The target was a bacterial HicA family toxin, from a type II toxin-antitoxin system.

Its sequence: MPVTYDQFRQVLRKLGYELVRSRKHETWRLKLPDGTERTVRVSHQHGRDIPPPIFAEMLRQAGMTRDEFERWRRDP

The starting nanobody: QLQLVESGGGLVQAGGSLRLSCTASGSSPGMGWFRQGPGKEREFVAYIIGFSGSTYYADSVKGRFTISRDNAKNTLYLQMNSLKSEDTAVYYCAAQRLGARTVNVWGKGTRVTVSS

Modelled complex:
């Protein structure tokens, strides 16, 4: 099922990521309680579908599976 | 409103094991355990994010404690093995509300006492 960049951003926001930098790409950051950080780079695209290889890389950066992403996407 | 209820604290001898439970009233993108020992500041123990179970541990508990969650029951567990006297503390369940950037919901705590 295709996923847009805005839909991915919405999931990142639900998980507590914060947009911290916007240059060639956006950098979204999640601070973890152990003091480490996780970051996800997001293209400036919005309503366009994320190409499958790019979607897979964004999932890897966010530390989640496709099934987890879909579960968060559906969560109100 | 997200609510957390801990259970499973008690008195245990050094070298023993104990399992803490924390039931959440709803979904949370991140849950974990913190503790406060006598005369000490509250400190991080373990955290689990998402449904995949990416886990994070304080150095002092690595290899001895295991955090897990049962997503169907919205229940978080902390399995504590090889307990030491320095593990004596009030253990707090903590969670992140959906959309929050940090933990912002806390349980009342459950006391763990490790005797020699």
């Amino acid at each position: 099922m295709p996923v847009t960049y805005d839909q991915f951003r919405q999931v990142l926001r639900k998980l507590g990521y914060e947009l911290v930098r916007s240059r060639k790409h956006e950098t979204w950051r999640l601070k973890l309680p152990d003091g480490t950080e996780r970051t996800v780079r997001v293209s400036h695209q919005h309503g366009r579908d994320i190409p499958p290889p790019i979607f897979a890389e964004m999932l890897r950066q966010a530390g989640m599976t496709r099934d987890e992403f879909e579960r968060w996407r559906r969560d109100p | 409103q997200l609510q957390l209820v801990e259970s499973g604290g008690g008195l245990v001898q050094a070298g023993g094991s104990l399992r803490l439970s924390c039931t959440a009233s709803g979904s949370s993108p991140g849950m974990g355990w913190f503790r406060q020992g006598p005369g000490k500041e509250r400190e991080f123990v373990a955290y689990i994010i998402g449904f995949s179970g990416s886990t994070y541990y304080a150095d002092s508990v690595k290899g001895r404690f295991t955090i897990s969650r049962d997503n169907a029951k919205n229940t978080l567990y902390l399995q504590m093995n090889s307990l030491k006297s320095e593990d004596t503390a009030v253990y707090y369940c903590a969670a992140q509300r959906l959309g929050a950037r940090t933990v912002n919901v806390w349980g009342k705590g459950t006391r763990v006492t490790v005797s020699s």

Every structure and every effect on binding described here was computed, and none was measured in a laboratory.

Let's begin with a candidate that paired S27F with Y47V. The nanobody's Ser27 only grazed target Asp75, while its Tyr47 rested against target Pro33. The pair was predicted to be strongly deleterious. The model could not place this variant with confidence, so there were no new contacts to read. Losing the aromatic ring against the proline was a plausible cause, though the two mutations were never separated.

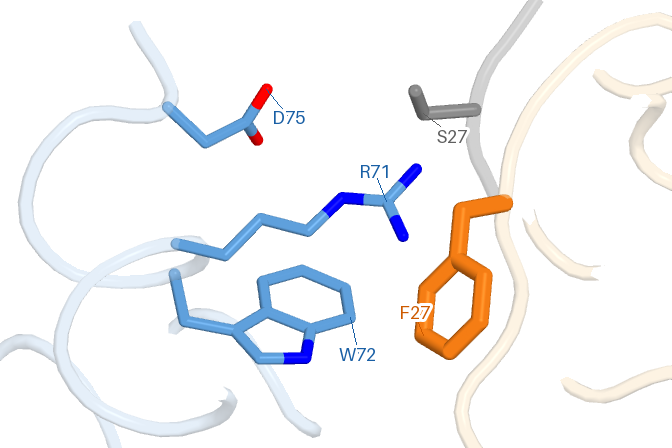
S27F near target Arg71, Trp72 and Asp75, with the old side chain in gray, the new one in orange and target residues in blue. These views use one predicted model apiece and draw its polar contacts as dashes; a bond that most other predictions lack is treated as absent in the text.

The next candidate combined L98I and R101S. Leu98 lay against target Lys14 and Trp72, and Arg101 touched target Gly16 and formed a salt bridge with Glu18. This combination was predicted to strengthen binding, and it became the parent, the design we carry forward. Ile98 kept the same partners, and Ser101 still touched Glu18. The salt bridge therefore seemed dispensable, but the contacts did not explain the gain.

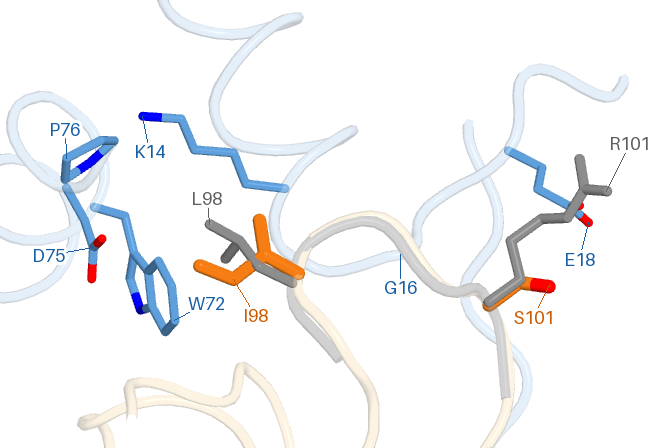
L98I and R101S with target Lys14, Gly16, Glu18 and Trp72.

Then came G53H with S54W. Gly53 had been only faintly in contact with target Glu68, and Ser54 with target Arg38 and Gly63. The predicted effect was neutral, and the parent stayed. Trp54 leaned on Arg38 and Gly63 and hydrogen-bonded to the Gly63 backbone, while His53 found no steady partner. Notice that added contact brought no evident benefit.

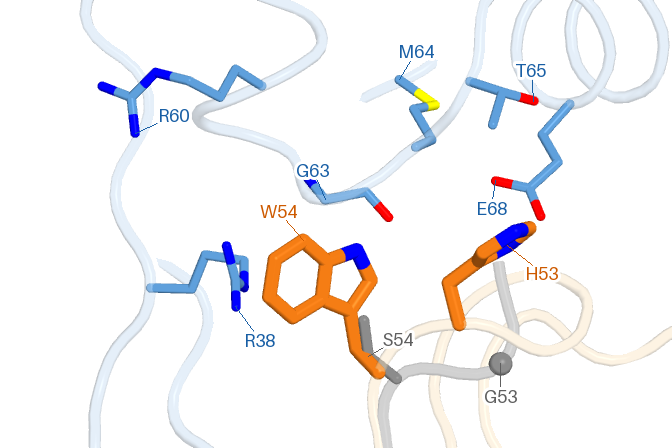
G53H and S54W with target Arg38, Gly63 and Glu68.

Another candidate carried I49D and A100L. In the parent, Ile49 brushed target Leu32 and Glu68, and Ala100 brushed target Leu15 and Gly16. By the model, this variant was far less likely to bind. No reliable complex emerged. A carboxylate beside a leucine and a glutamate could well have been unfavorable, but so could the extra bulk at position 100.

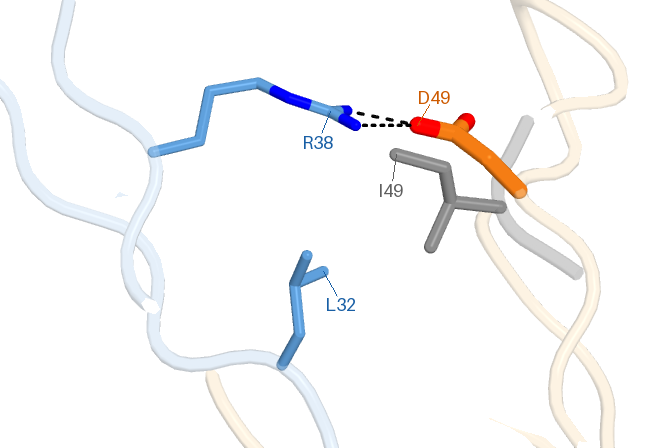
I49D beside target Leu32 and Arg38.

F51Y added a hydroxyl to a nanobody ring that sat against target Arg71 and Trp72. Predicted binding was essentially unchanged, so phenylalanine remained. Tyr51 kept those neighbors, met target Glu68 through packing and a backbone hydrogen bond, and hydrogen-bonded to target Asp75. Perhaps the new polar contacts only repaid the cost of displacing water.

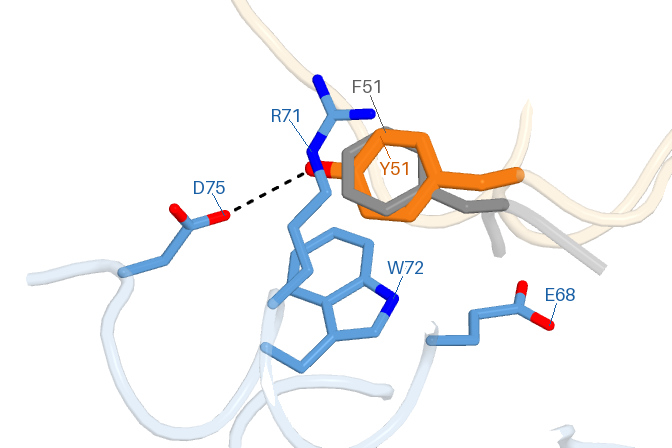
F51Y among target Glu68, Arg71, Trp72 and Asp75.

Now consider G50T with Q96N. Gly50 skimmed target Glu68 and Trp72, and Gln96 skimmed target Leu15 and Gly16. Together they were predicted to be beneficial, and both entered the parent. Thr50 hardly reached Trp72 and Asn96 had no steady contact, but other residues shifted. The nanobody's Phe51 left target Arg71 for Leu15, while Ser52 and Tyr56 lost hydrogen bonds to target Glu68 and Arg38, respectively. The gain may have been indirect, from seating Phe51 in more hydrophobic surroundings.

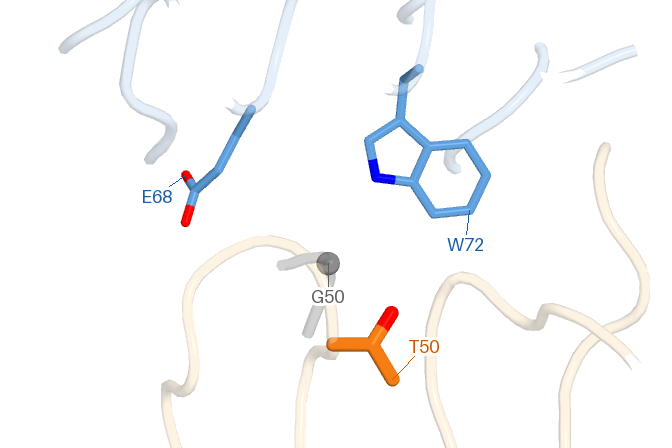
G50T beside target Glu68 and Trp72.

On that parent, G99Q was paired with A100L. Gly99 made a backbone-to-backbone hydrogen bond with target Lys14, and Ala100 lightly touched target Leu15 and Gly16. The mutations were predicted to weaken binding greatly, and the model found no dependable placement. A side chain at position 99 may have obstructed the close backbone approach. Remember, though, that A100L had also accompanied an earlier large loss.

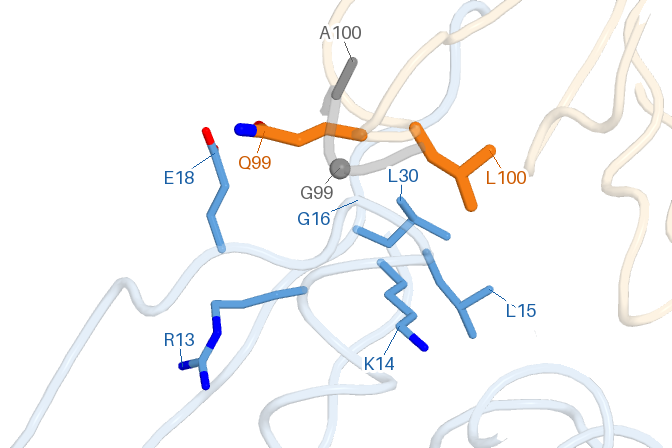
G99Q and A100L laid onto the earlier design's pose, near target Lys14, Leu15 and Gly16.

P29F and F51V came together next. Pro29 nestled against target Leu15 and Trp72, and Phe51 against those same residues and Met64. The prediction was strongly deleterious, with no trustworthy arrangement to inspect. Enlarging one side chain while shrinking the other probably spoiled the fit to this hydrophobic patch, although either alone might have been responsible.

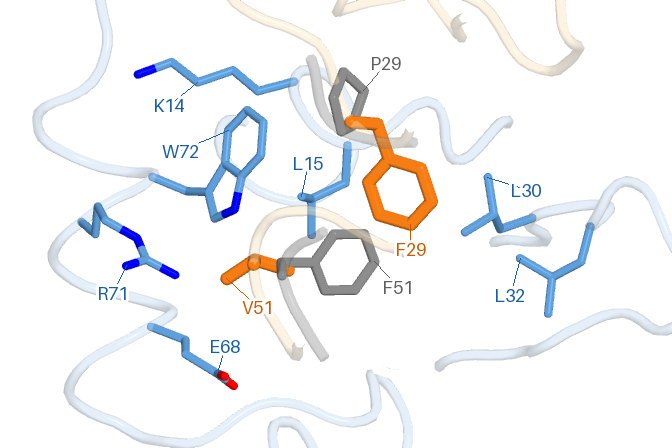
P29F and F51V with target Leu15, Leu30 and Trp72.

I98R put a positive charge where isoleucine had lain against target Lys14 and Trp72. The model judged this candidate less likely to bind. Arg98 formed a salt bridge with target Asp75 and hydrogen bonds to the backbone of Asp75 and Pro76. However, it gave up Trp72 and sat close to the like charge of Lys14, costs that apparently outweighed those gains.

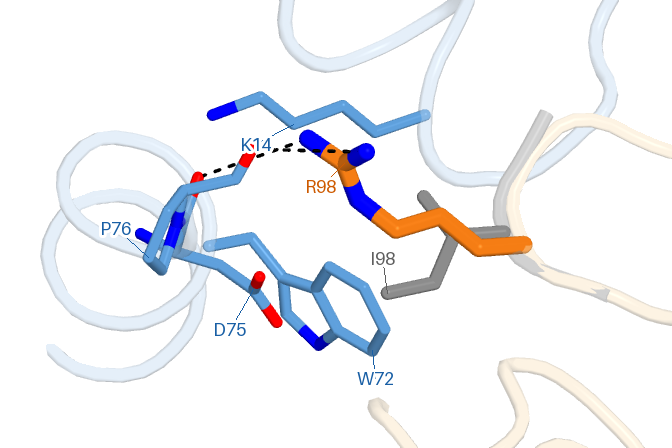
I98R with target Lys14, Trp72, Asp75 and Pro76.

The following candidate joined S52D to A100G. Ser52 rested on target Gly63, and Ala100 was at the fringe of target Leu15 and Gly16. This pair was predicted to be neutral and was not kept. Asp52 made a salt bridge with target Arg38, the nanobody's Tyr56 regained its hydrogen bond to that arginine, and Gly100 just reached Gly16. Water may have competed too well for these polar contacts to add much.

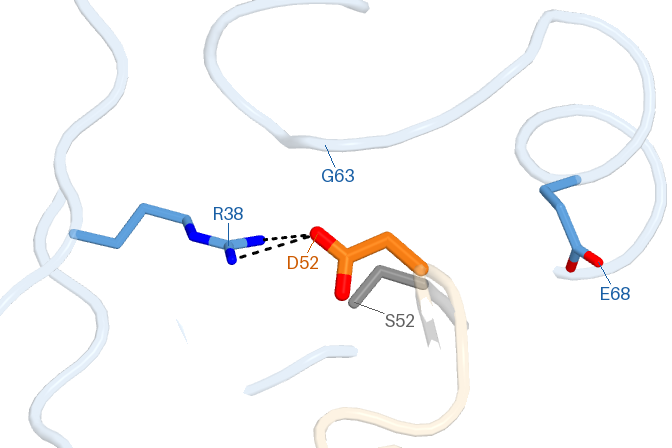
S52D near target Arg38, Gly63 and Glu68.

What about I49G with S52N? Ile49 was in contact with target Leu32, and Ser52 with target Gly63. Binding was predicted to be much weaker. Gly49 held no steady contact, and Asn52 traded Gly63 for a backbone hydrogen bond with target Glu68. Stripping the hydrophobic side chain away from Leu32 seemed the likelier cause, though it was not tested alone.

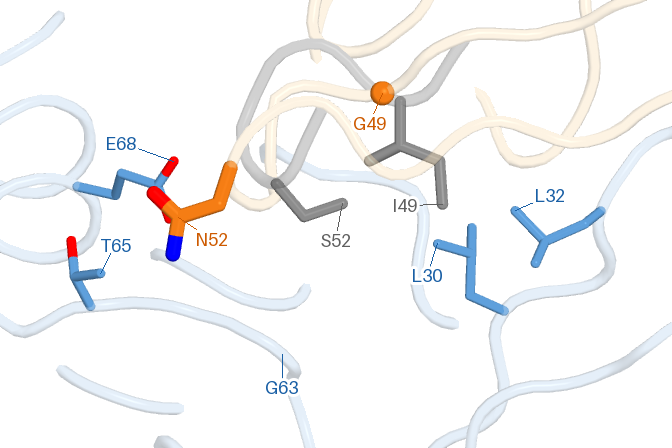
I49G and S52N with target Leu30, Leu32, Gly63 and Glu68.

F51H and S101H introduced a pair of histidines. Phe51 sat among target Leu15, Met64 and Trp72, and Ser101 hydrogen-bonded to target Glu18. This candidate came out far less likely to bind, by the model. His51 kept Leu15 and Met64 and hydrogen-bonded to the backbone of target Ala62, but lost Trp72. His101 still touched Glu18, while its hydrogen bond moved to the backbone of target Gly16. A smaller, more polar ring probably suited the hydrophobic patch poorly, though position 101 may have contributed.

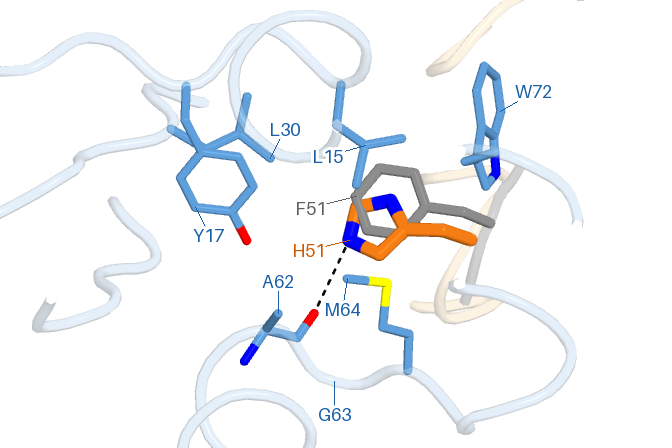
F51H among target Leu15, Ala62, Met64 and Trp72.

S28L changed a nanobody serine that only glanced off target Trp72. It was predicted to be strongly deleterious. Leu28 made the same marginal contact, so the interface contacts offered no explanation for this result.

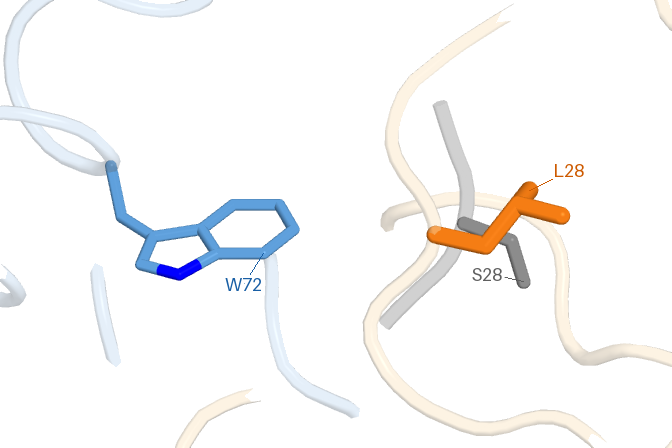
S28L beside target Trp72.

With F51I, we returned to the ring that met target Leu15, Met64 and Trp72. The mutation was predicted to weaken binding, and the parent was retained. Ile51 kept those partners and also touched target Glu68. Being hydrophobic was apparently not enough, and a flat aromatic ring may have fitted this surface better than a branched chain.

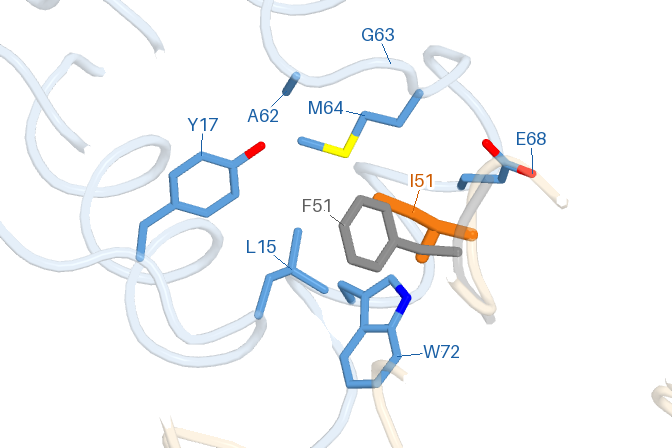
F51I among target Leu15, Met64, Glu68 and Trp72.

I49L exchanged the isoleucine lying against target Leu32 for its isomer. The predicted benefit was large, and this candidate became the parent. Leu49 held on to Leu32 and reached target Leu30 as well. Moving the branch one carbon farther from the backbone probably let the same hydrophobic volume fit more snugly.

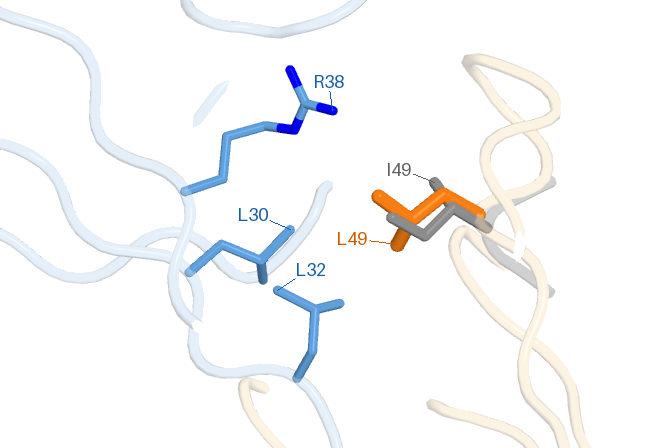
I49L with target Leu30, Leu32 and Arg38.

S27E placed an acid where serine had scarcely reached target Asp75. The model saw no appreciable change in binding, so the parent stood. Glu27 formed a salt bridge with target Arg71 and touched target Pro76. An ion pair at the edge of the interface, near the negative Asp75, may have been worth little.

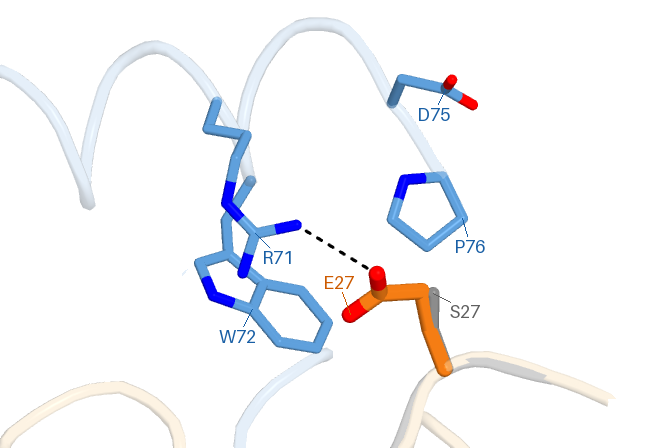
S27E near target Arg71, Asp75 and Pro76.

The best design in the series thus carried I49L, G50T, Q96N, L98I and R101S. Its complex was confidently modelled, and it was predicted to be far more likely to bind than the starting nanobody.

Its sequence: QLQLVESGGGLVQAGGSLRLSCTASGSSPGMGWFRQGPGKEREFVAYILTFSGSTYYADSVKGRFTISRDNAKNTLYLQMNSLKSEDTAVYYCAANRIGASTVNVWGKGTRVTVSS

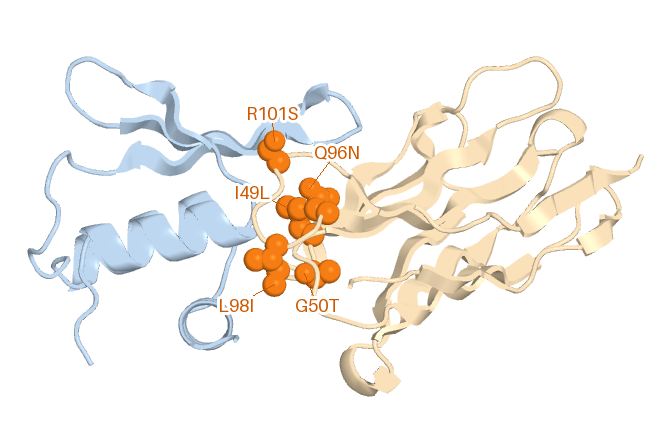
The whole final complex, with the target in pale blue, the nanobody in pale orange and the side chains that differ from the start as orange spheres.

So what did this target want? Above all, the predictions favored well-fitted hydrophobic side chains: leucine at nanobody position 49 against target Leu30 and Leu32, and an aromatic ring such as phenylalanine at 51 against target Leu15 and Trp72. In the best design, Pro29 shared that patch and Ile98 lay on target Lys14 and Trp72, while the nanobody's Phe34, Phe44, Tyr47 and Tyr56 covered the target stretch from Leu32 to Asp34. Gly99 hydrogen-bonded to the backbone of target Lys14, Ser101 to target Glu18, and Ser54 to target Arg38. Thr50 and Asn96 were favored as a pair, despite little direct contact.

The predictions argued against arginine at 98, isoleucine at 51 and leucine at 28. Less certainly, because these mutations came in pairs, they disfavored a charge or a missing side chain at 49, histidine or valine at 51, loss of the ring at 47, and added bulk at 29, 99 or 100. New salt bridges never came with a predicted gain, so the model favored getting the shape of the hydrophobic contacts to fit first.